# Exploring a nanobody interface with a bacterial RNA-binding protein

The target, a gammaproteobacterial RNA-binding protein or one domain of it: VIAFLADEFKVDSVNRIKPGIAEATRAVLRRVPDHVFVRSIDDPDVAVLVGLAREKGIVVTEMGGTLGQYRAVTIIKKVL

The starting nanobody: EVQLVESGGGLVQAGGSLRLFCAASGFTVSTYIMAWLRQAPGKRREWVALIFPGGTIVYAKSVKDRFTISRDNAKNTVSLQMNSLKPEDTAIYFCAKLDLDDDNLRFSWGQGTQVTVSS

A model of the two together, with the target as the first chain:
């Protein structure tokens, strides 16, 4: 999953890819991520994450089984 | 002290409409994520709709396009307009305030209001 996302979205470091609902939620709260991915937009456990991302204008993409075991993954911005 | 009081529930025929109200005290509804949840007999409590401080709204799939969450910041209330009601919408409906602690998600909710949809 992480290698696929790094490849597909041209992410220069796997450390910018944060799997897990709790980790993704923290990233959205504390920083503006480039992208948020969820397995299912209808999963009640990601509803808060989805709403927070939308509040900040961050694109949320439904990936289905492509996320493997993860229900949510986010890509955080590059630190300069 | 945080208090949430739900009202507006009742008995309605399938296809009908109801509007639920949530009066909040002890906090300002516009600064928190506010939610409606429901619990049907013998089932776990499930979320129905969320409204975020900036006005973003998220609905559960089962109620999308039928239910509308809104808030009135002047009255410090949250409402749920429920249209095209189905018997499976029968539940106790709860208004909730979401507390986000860095790693934890907590709901504070009221006593609930009963909605019964007859076939």
């Amino acid at each position: 999953v992480i290698a696929f996302l790094a490849d597909e979205f041209k992410v220069d470091s796997v450390n910018r890819i944060k799997p897990g609902i709790a980790e993704a939620t923290r990233a959205v709260l504390r920083r503006v991520p480039d992208h948020v991915f969820v397995r299912s937009i209808d999963d009640p456990d990601v509803a808060v994450l989805v709403g927070l991302a939308r509040e900040k204008g961050i694109v949320v993409t439904e990936m289905g089984g492509t996320l493997g075991q993860y229900r949510a993954v986010t890509i955080i911005k590059k630190v300069l | 002290e945080v208090q949430l009081v739900e009202s507006g529930g009742g008995l309605v025929q399938a296809g009908g409409s109801l509007r639920l109200f949530c009066a909040a005290s002890g906090f300002t509804v516009s600064t928190y994520i506010m939610a409606w949840l429901r619990q049907a007999p013998g089932k776990r409590r499930e979320w129905v709709a969320l409204i975020f401080p900036g006005g973003t709204i998220v609905y559960a799939k089962s109620v999308k396009d039928r239910f509308t969450i809104s808030r009135d910041n002047a009255k410090n209330t949250v409402s749920l307009q429920m249209n095209s009601l189905k018997p499976e919408d029968t539940a106790i409906y709860f208004c909730a305030k979401l507390d986000l602690d860095d790693d934890n998600l907590r709901f504070s909710w009221g006593q609930g209001t009963q909605v019964t949809v007859s076939s």

The site is largely helical. Target residues Ala47, Val48, Gly51 and Leu52 form a nonpolar patch, flanked by Asp42, Pro44 and Glu55, while another helical stretch presents Leu29 and Arg30. The nanobody meets them with its framework and its CDR2 and CDR3 loops. Numbering runs sequentially along each chain, without an antibody scheme.

All structures and outcomes here are computed, and none has been confirmed by experiment. Each step mutates the best design so far and is compared with it.

## Step 1: V58E + D102E

Should V58E + D102E be considered a gain-of-binding variant?

Prediction: No, it loses binding.

Binder Asp102 in CDR3 forms a salt bridge with target Arg30, while Val58 in CDR2 grazes target Ala47, Gly51 and Arg54. The variant cannot be placed reliably, so contacts offer no explanation, though a charge at 58 may suit the nonpolar patch poorly.

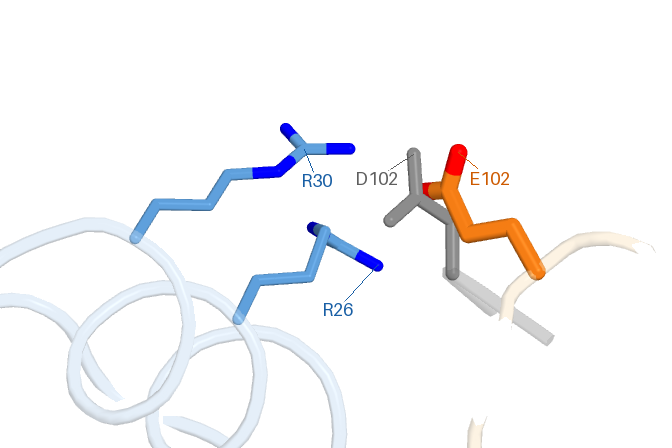
D102E laid onto the earlier pose beside target Arg26 and Arg30, with the old side chain gray, the new one orange and target residues blue. Each close-up shows one of several predicted models, with close polar atoms joined by dashes; the text counts only contacts that most of the models share.

## Step 2: T31D + L98M

Suppose T31D + L98M is introduced. What happens to binding?

Prediction: It probably weakens.

Binder Thr31 in CDR1 has no stable contact, and Leu98 in CDR3 only brushes target Val48. No trustworthy pose emerges for the variant, leaving the cause unclear.

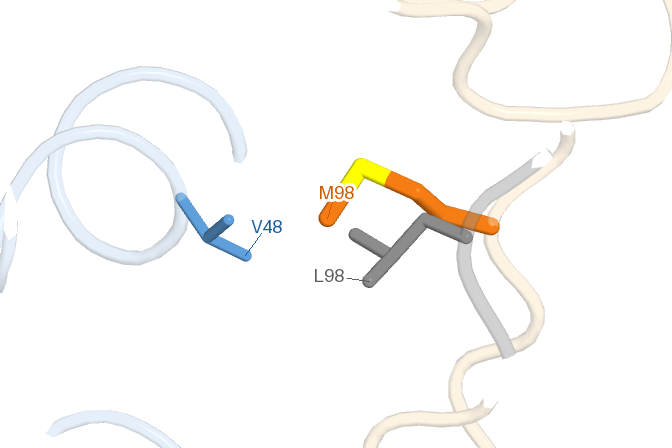
L98M beside target Val48.

## Step 3: P53N + D103E

What verdict does P53N + D103E get?

Prediction: Neutral; binding is flat.

Binder position 53 skims target Glu55 as either proline or asparagine. Binder Asp103 has a faint contact with target Arg26 that glutamate loses, apparently at little cost. The starting design stays.

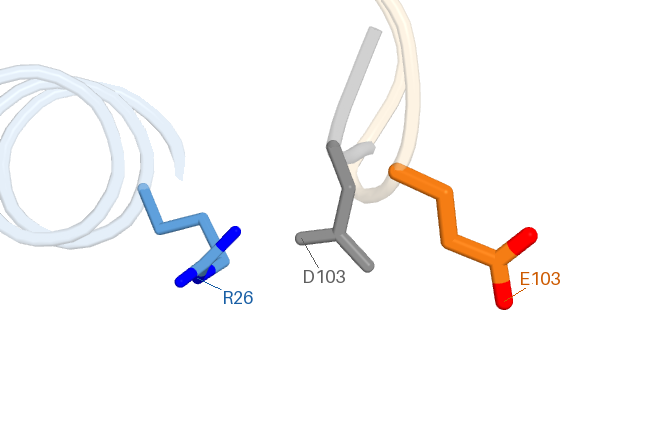
D103E beside target Arg26.

## Step 4: G55K + T56Y

Does G55K + T56Y gain binding?

Prediction: No, binding drops.

In CDR2, Gly55 sits at the edge of target Glu55, while binder Thr56 hydrogen-bonds to that glutamate and rests against target Arg54. The variant has no dependable pose. Two much larger side chains may crowd this corner.

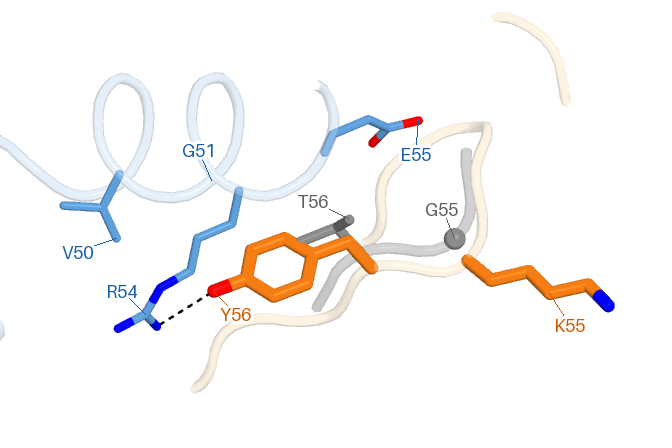
T56Y and G55K with target Val50, Gly51, Arg54 and Glu55.

## Step 5: L100I + D103G

What happens to binding with L100I + D103G?

Prediction: It likely improves.

Binder Leu100 lies against target Leu29; isoleucine, branching nearer the backbone, reaches target Thr25 too. Binder Gly103 lightly meets target Ala22, Thr25 and Arg26, where aspartate only grazes Arg26. CDR3 may therefore fit the helix more closely. Both mutations carry forward.

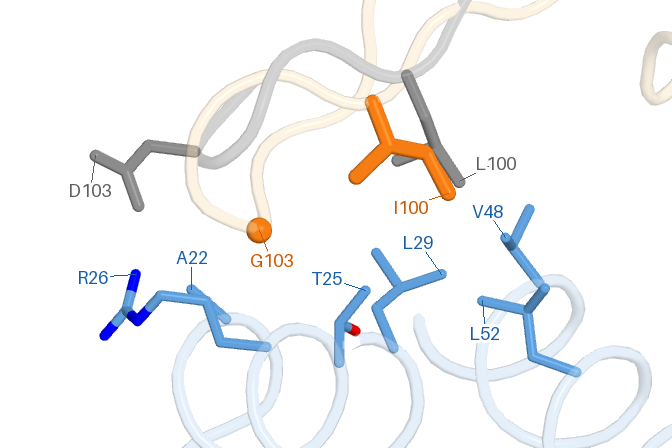
L100I and D103G with target Ala22, Thr25, Arg26, Leu29, Val48 and Leu52.

## Step 6: V58L + N104F

What is the verdict on V58L + N104F?

Prediction: Favorable; binding goes up.

Two glancing contacts become real packing: binder Leu58 against target Ala47, and binder Phe104 against target Ala22. Alanines leave room for larger nonpolar partners, which seems to outweigh the packing lost between binder Leu50 and target Val48, and between binder Lys61 and target Asp42. Both mutations are kept.

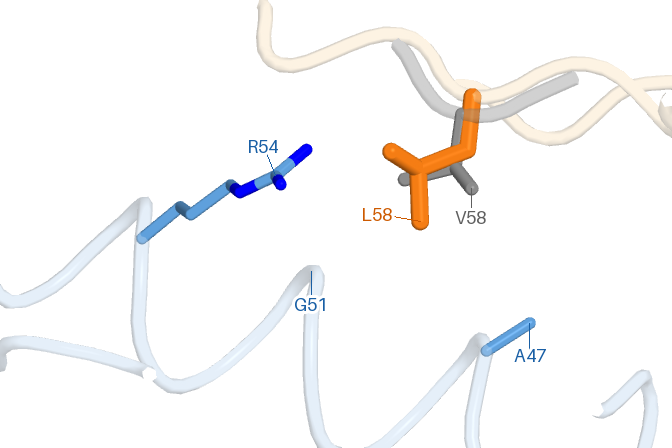
V58L with target Ala47, Gly51 and Arg54.

## Step 7: T56N + G103K

Is T56N + G103K a gain-of-binding variant?

Prediction: No, it loses binding.

The nanobody adopts a different pose. Binder Asn56 keeps none of threonine's hydrogen bonds or packing with target Glu55. Binder Lys103, like the glycine before it, only skims target Ala22 and Arg26, but brings a positive charge toward the arginine. Either mutation could be responsible.

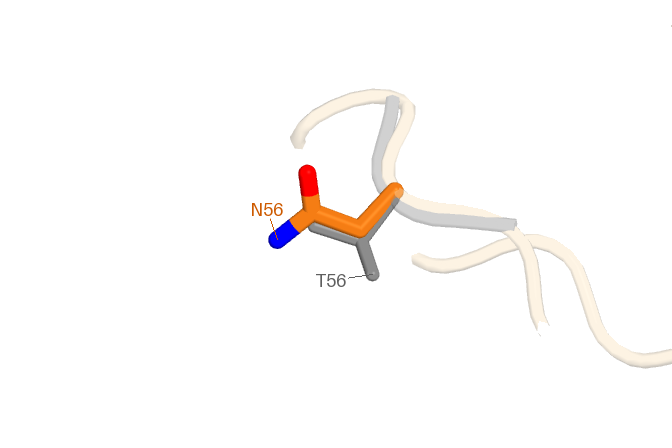
T56N with the old binder laid onto the new pose and no target residue close enough to draw.

## Step 8: I100L + L105W

Suppose the binder takes I100L + L105W. How does binding respond?

Prediction: It probably weakens.

Restoring leucine at binder position 100 retains target Leu29 but gives up Thr25. Binder Trp105 covers target Val48 as leucine already does, so its bulk finds no new partner. Added packing elsewhere, with target Asp42 and Arg26, apparently fails to compensate.

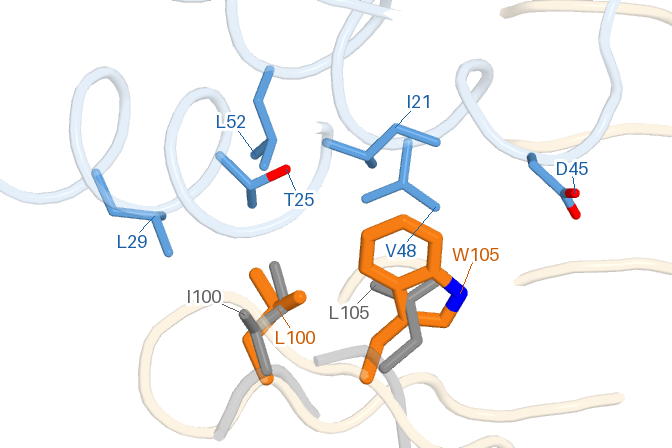
I100L and L105W with target Ile21, Thr25, Leu29, Asp45, Val48 and Leu52.

## Step 9: F52L + G55E

How does F52L + G55E rate for binding?

Prediction: Strongly unfavorable; binding falls sharply.

The ring of binder Phe52 spans target Val48, Gly51, Leu52 and Glu55, and binder Gly55 now has a backbone hydrogen bond to that glutamate. Neither replacement holds a contact, and binder Trp47 and Thr56 lose hydrogen bonds too. Plausibly, leucine cannot cover the patch, while the new acid repels target Glu55.

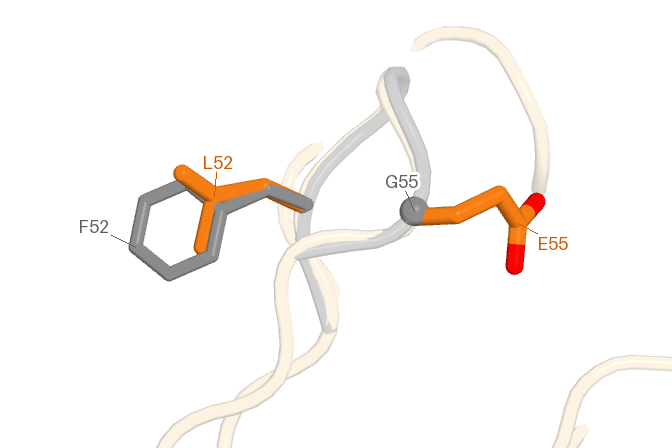
F52L and G55E with the old binder laid onto the new pose and no target residue near enough to show.

## Step 10: I33V + F104W

Does I33V + F104W count as a gain?

Prediction: No, binding is neutral.

Shortening Ile33 in CDR1 loosens its contact with target Leu52. Binder Trp104 sits on target Ala22 just as phenylalanine does, suggesting that either ring serves. Neither mutation is kept.

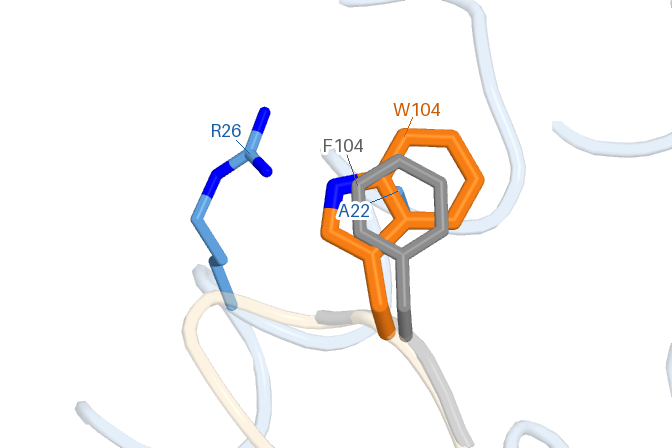
F104W with target Ala22 and Arg26.

## Step 11: G55K + T56S

What would G55K + T56S do to binding?

Prediction: It would probably weaken.

Binder Ser56 preserves threonine's hydroxyl, along with its hydrogen bonds and packing with target Glu55. Binder Lys55 loses glycine's backbone bond to the same residue. That makes G55K the likelier culprit, perhaps because glycine permits a backbone shape that lysine resists.

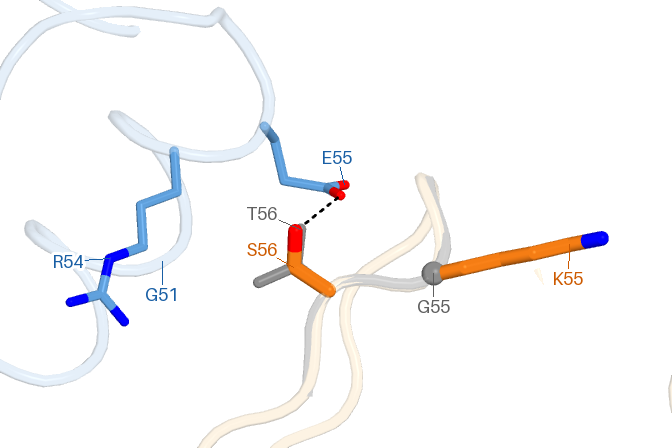
T56S and G55K with target Gly51, Arg54 and Glu55.

## Step 12: L98V + F107W

What verdict does L98V + F107W get?

Prediction: Strongly favorable; binding rises sharply.

In CDR3, Phe107 has no lasting contact. Tryptophan settles against target Pro44 and Val48 and hydrogen-bonds to Asp45, as its larger ring and NH group allow. Binder Val98 maintains leucine's packing with target Val48.

Nearby, binder Trp47 switches its hydrogen bond from the backbone of target Pro44 to that of Ile41. Binder Leu50 and Leu58 gain packing, while Thr56 loses its hydrogen bonds to target Glu55. Trp107 looks like the main contributor, but it is not tested alone. Both mutations carry forward.

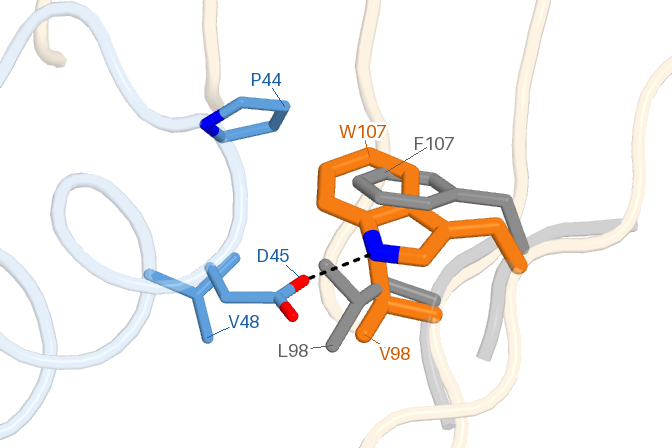
F107W and L98V with target Pro44, Asp45 and Val48, the old binder laid onto the new pose.

## Step 13: I33L + F52Y

Should I33L + F52Y be considered a gain?

Prediction: No, it loses binding.

Binder Leu33 firms up a faint contact with target Val48. Binder Tyr52 retains phenylalanine's packing and adds hydrogen bonds to the target backbone at Ala47, Val48 and Gly51, though binder Ile100 loses target Thr25. These contacts do not readily explain the result. Burying a hydroxyl against an already hydrogen-bonded helix may cost more than it returns.

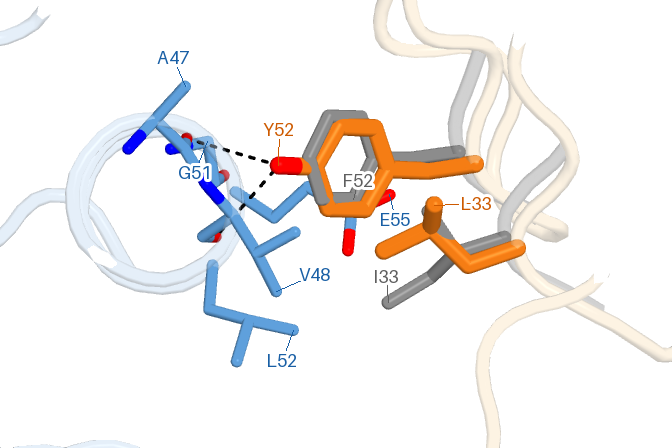
F52Y and I33L with target Ala47, Val48, Gly51, Leu52 and Glu55.

## Step 14: G55L + G103E

Suppose G55L + G103E is introduced. What happens?

Prediction: Binding probably weakens.

Binder Glu103 turns glycine's light contacts into packing with target Ala22 and Arg26, plus a salt bridge to the arginine. However, binder Leu55 loses the backbone bond to target Glu55, binder Asp102 loses its own to target Arg26, and binder Leu58 and Ile100 shed some packing. The salt bridge seems too little to offset this.

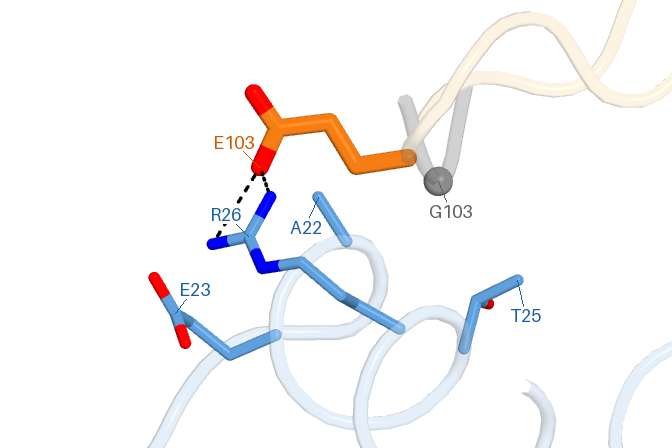
G103E with target Ala22, Glu23, Thr25 and Arg26.

## Step 15: T56E + F104W

What is the verdict on T56E + F104W?

Prediction: Neutral; binding is flat.

Binder Thr56 now simply rests against target Arg54 and Glu55, and glutamate does likewise. Binder Trp104 again matches phenylalanine on target Ala22. Binder Val98 loses its packing with target Val48, and the best design so far stays unchanged.

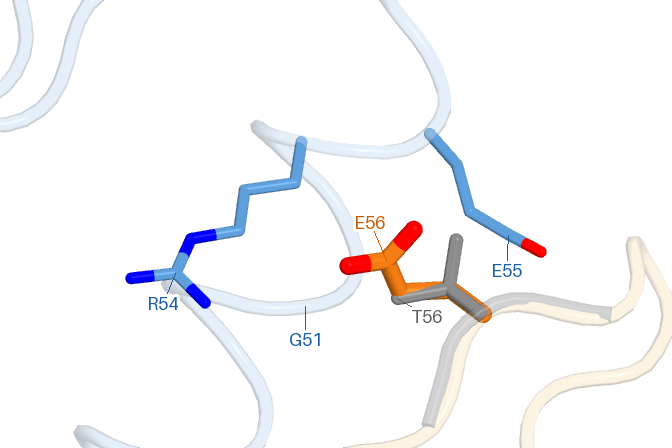
T56E with target Gly51, Arg54 and Glu55.

## Step 16: I100M + L105K

Does I100M + L105K gain binding?

Prediction: No, it loses a great deal.

Binder Met100 trades isoleucine's packing against target Thr25 and Leu29 for glancing contacts. Binder Lys105 keeps leucine's contacts with target Asp45 and Val48 and adds a hydrogen bond to Thr25. Looser packing and a charge beside nonpolar surface probably outweigh that bond and those binder Thr56 regains.

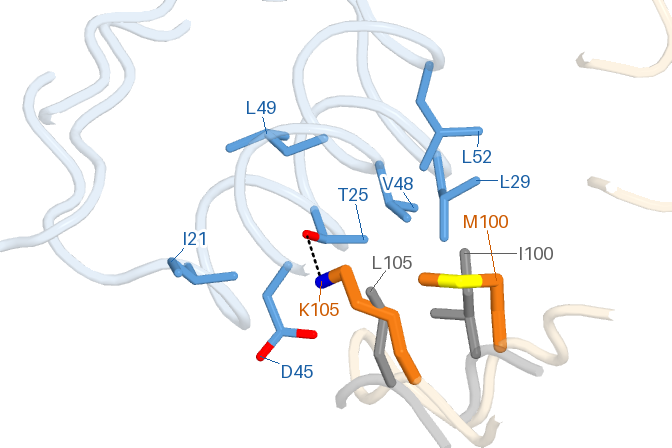
L105K and I100M with target Ile21, Thr25, Leu29, Asp45, Val48, Leu49 and Leu52.

## Step 17: L50D + L58K

What happens to binding with L50D + L58K?

Prediction: It probably weakens greatly.

Binder Leu50 covers target Ala47 and Val48, which aspartate hardly reaches. Binder Leu58 lies across target Val50, Gly51 and Arg54; lysine retains only the Val50 packing and puts its positive charge near Arg54. Binder Trp47 also loses its bond to target Ile41. Lost nonpolar contact and charge repulsion are both plausible causes.

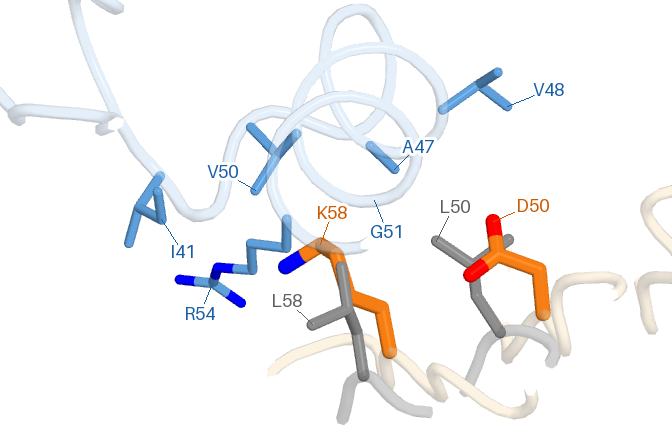
L58K and L50D with target Ile41, Ala47, Val48, Val50, Gly51 and Arg54.

## What this target wants from a binder

The best design overall comes from step 12 and carries V58L + L98V + L100I + D103G + N104F + F107W. Its predicted binding is far better than the starting nanobody's, and its interface is modelled with confidence.

The final sequence: EVQLVESGGGLVQAGGSLRLFCAASGFTVSTYIMAWLRQAPGKRREWVALIFPGGTILYAKSVKDRFTISRDNAKNTVSLQMNSLKPEDTAIYFCAKVDIDDGFLRWSWGQGTQVTVSS

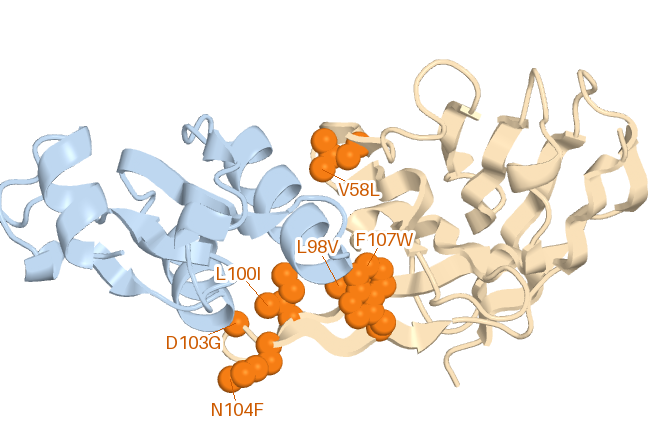
The final complex, with the target pale blue, the binder pale orange and the side chains that differ from the start as orange spheres.

Because mutations come in pairs, individual preferences are inferences. The predictions favor a nonpolar core over the target surface from Pro44 to Leu52: phenylalanine at binder position 52, leucines at 50, 58 and 105, and valine at 98. Binder tryptophans at 47 and 107 supply both packing and hydrogen bonds.

Along the target helix from Ala22 to Arg30, they favor a CDR3 with isoleucine at 100, glycine at 103 and an aromatic ring at 104, while Asp102 pairs with target Arg30. At target Glu55, they favor backbone hydrogen bonds from binder Gly54 and Gly55.

The predictions argue against charges at binder positions 50, 58 and 105, against leucine or tyrosine at 52, and against replacing Gly55, which accompanies a computed loss every time. They also suggest that an extra hydrogen bond or salt bridge is a poor trade when it disturbs the surrounding packing.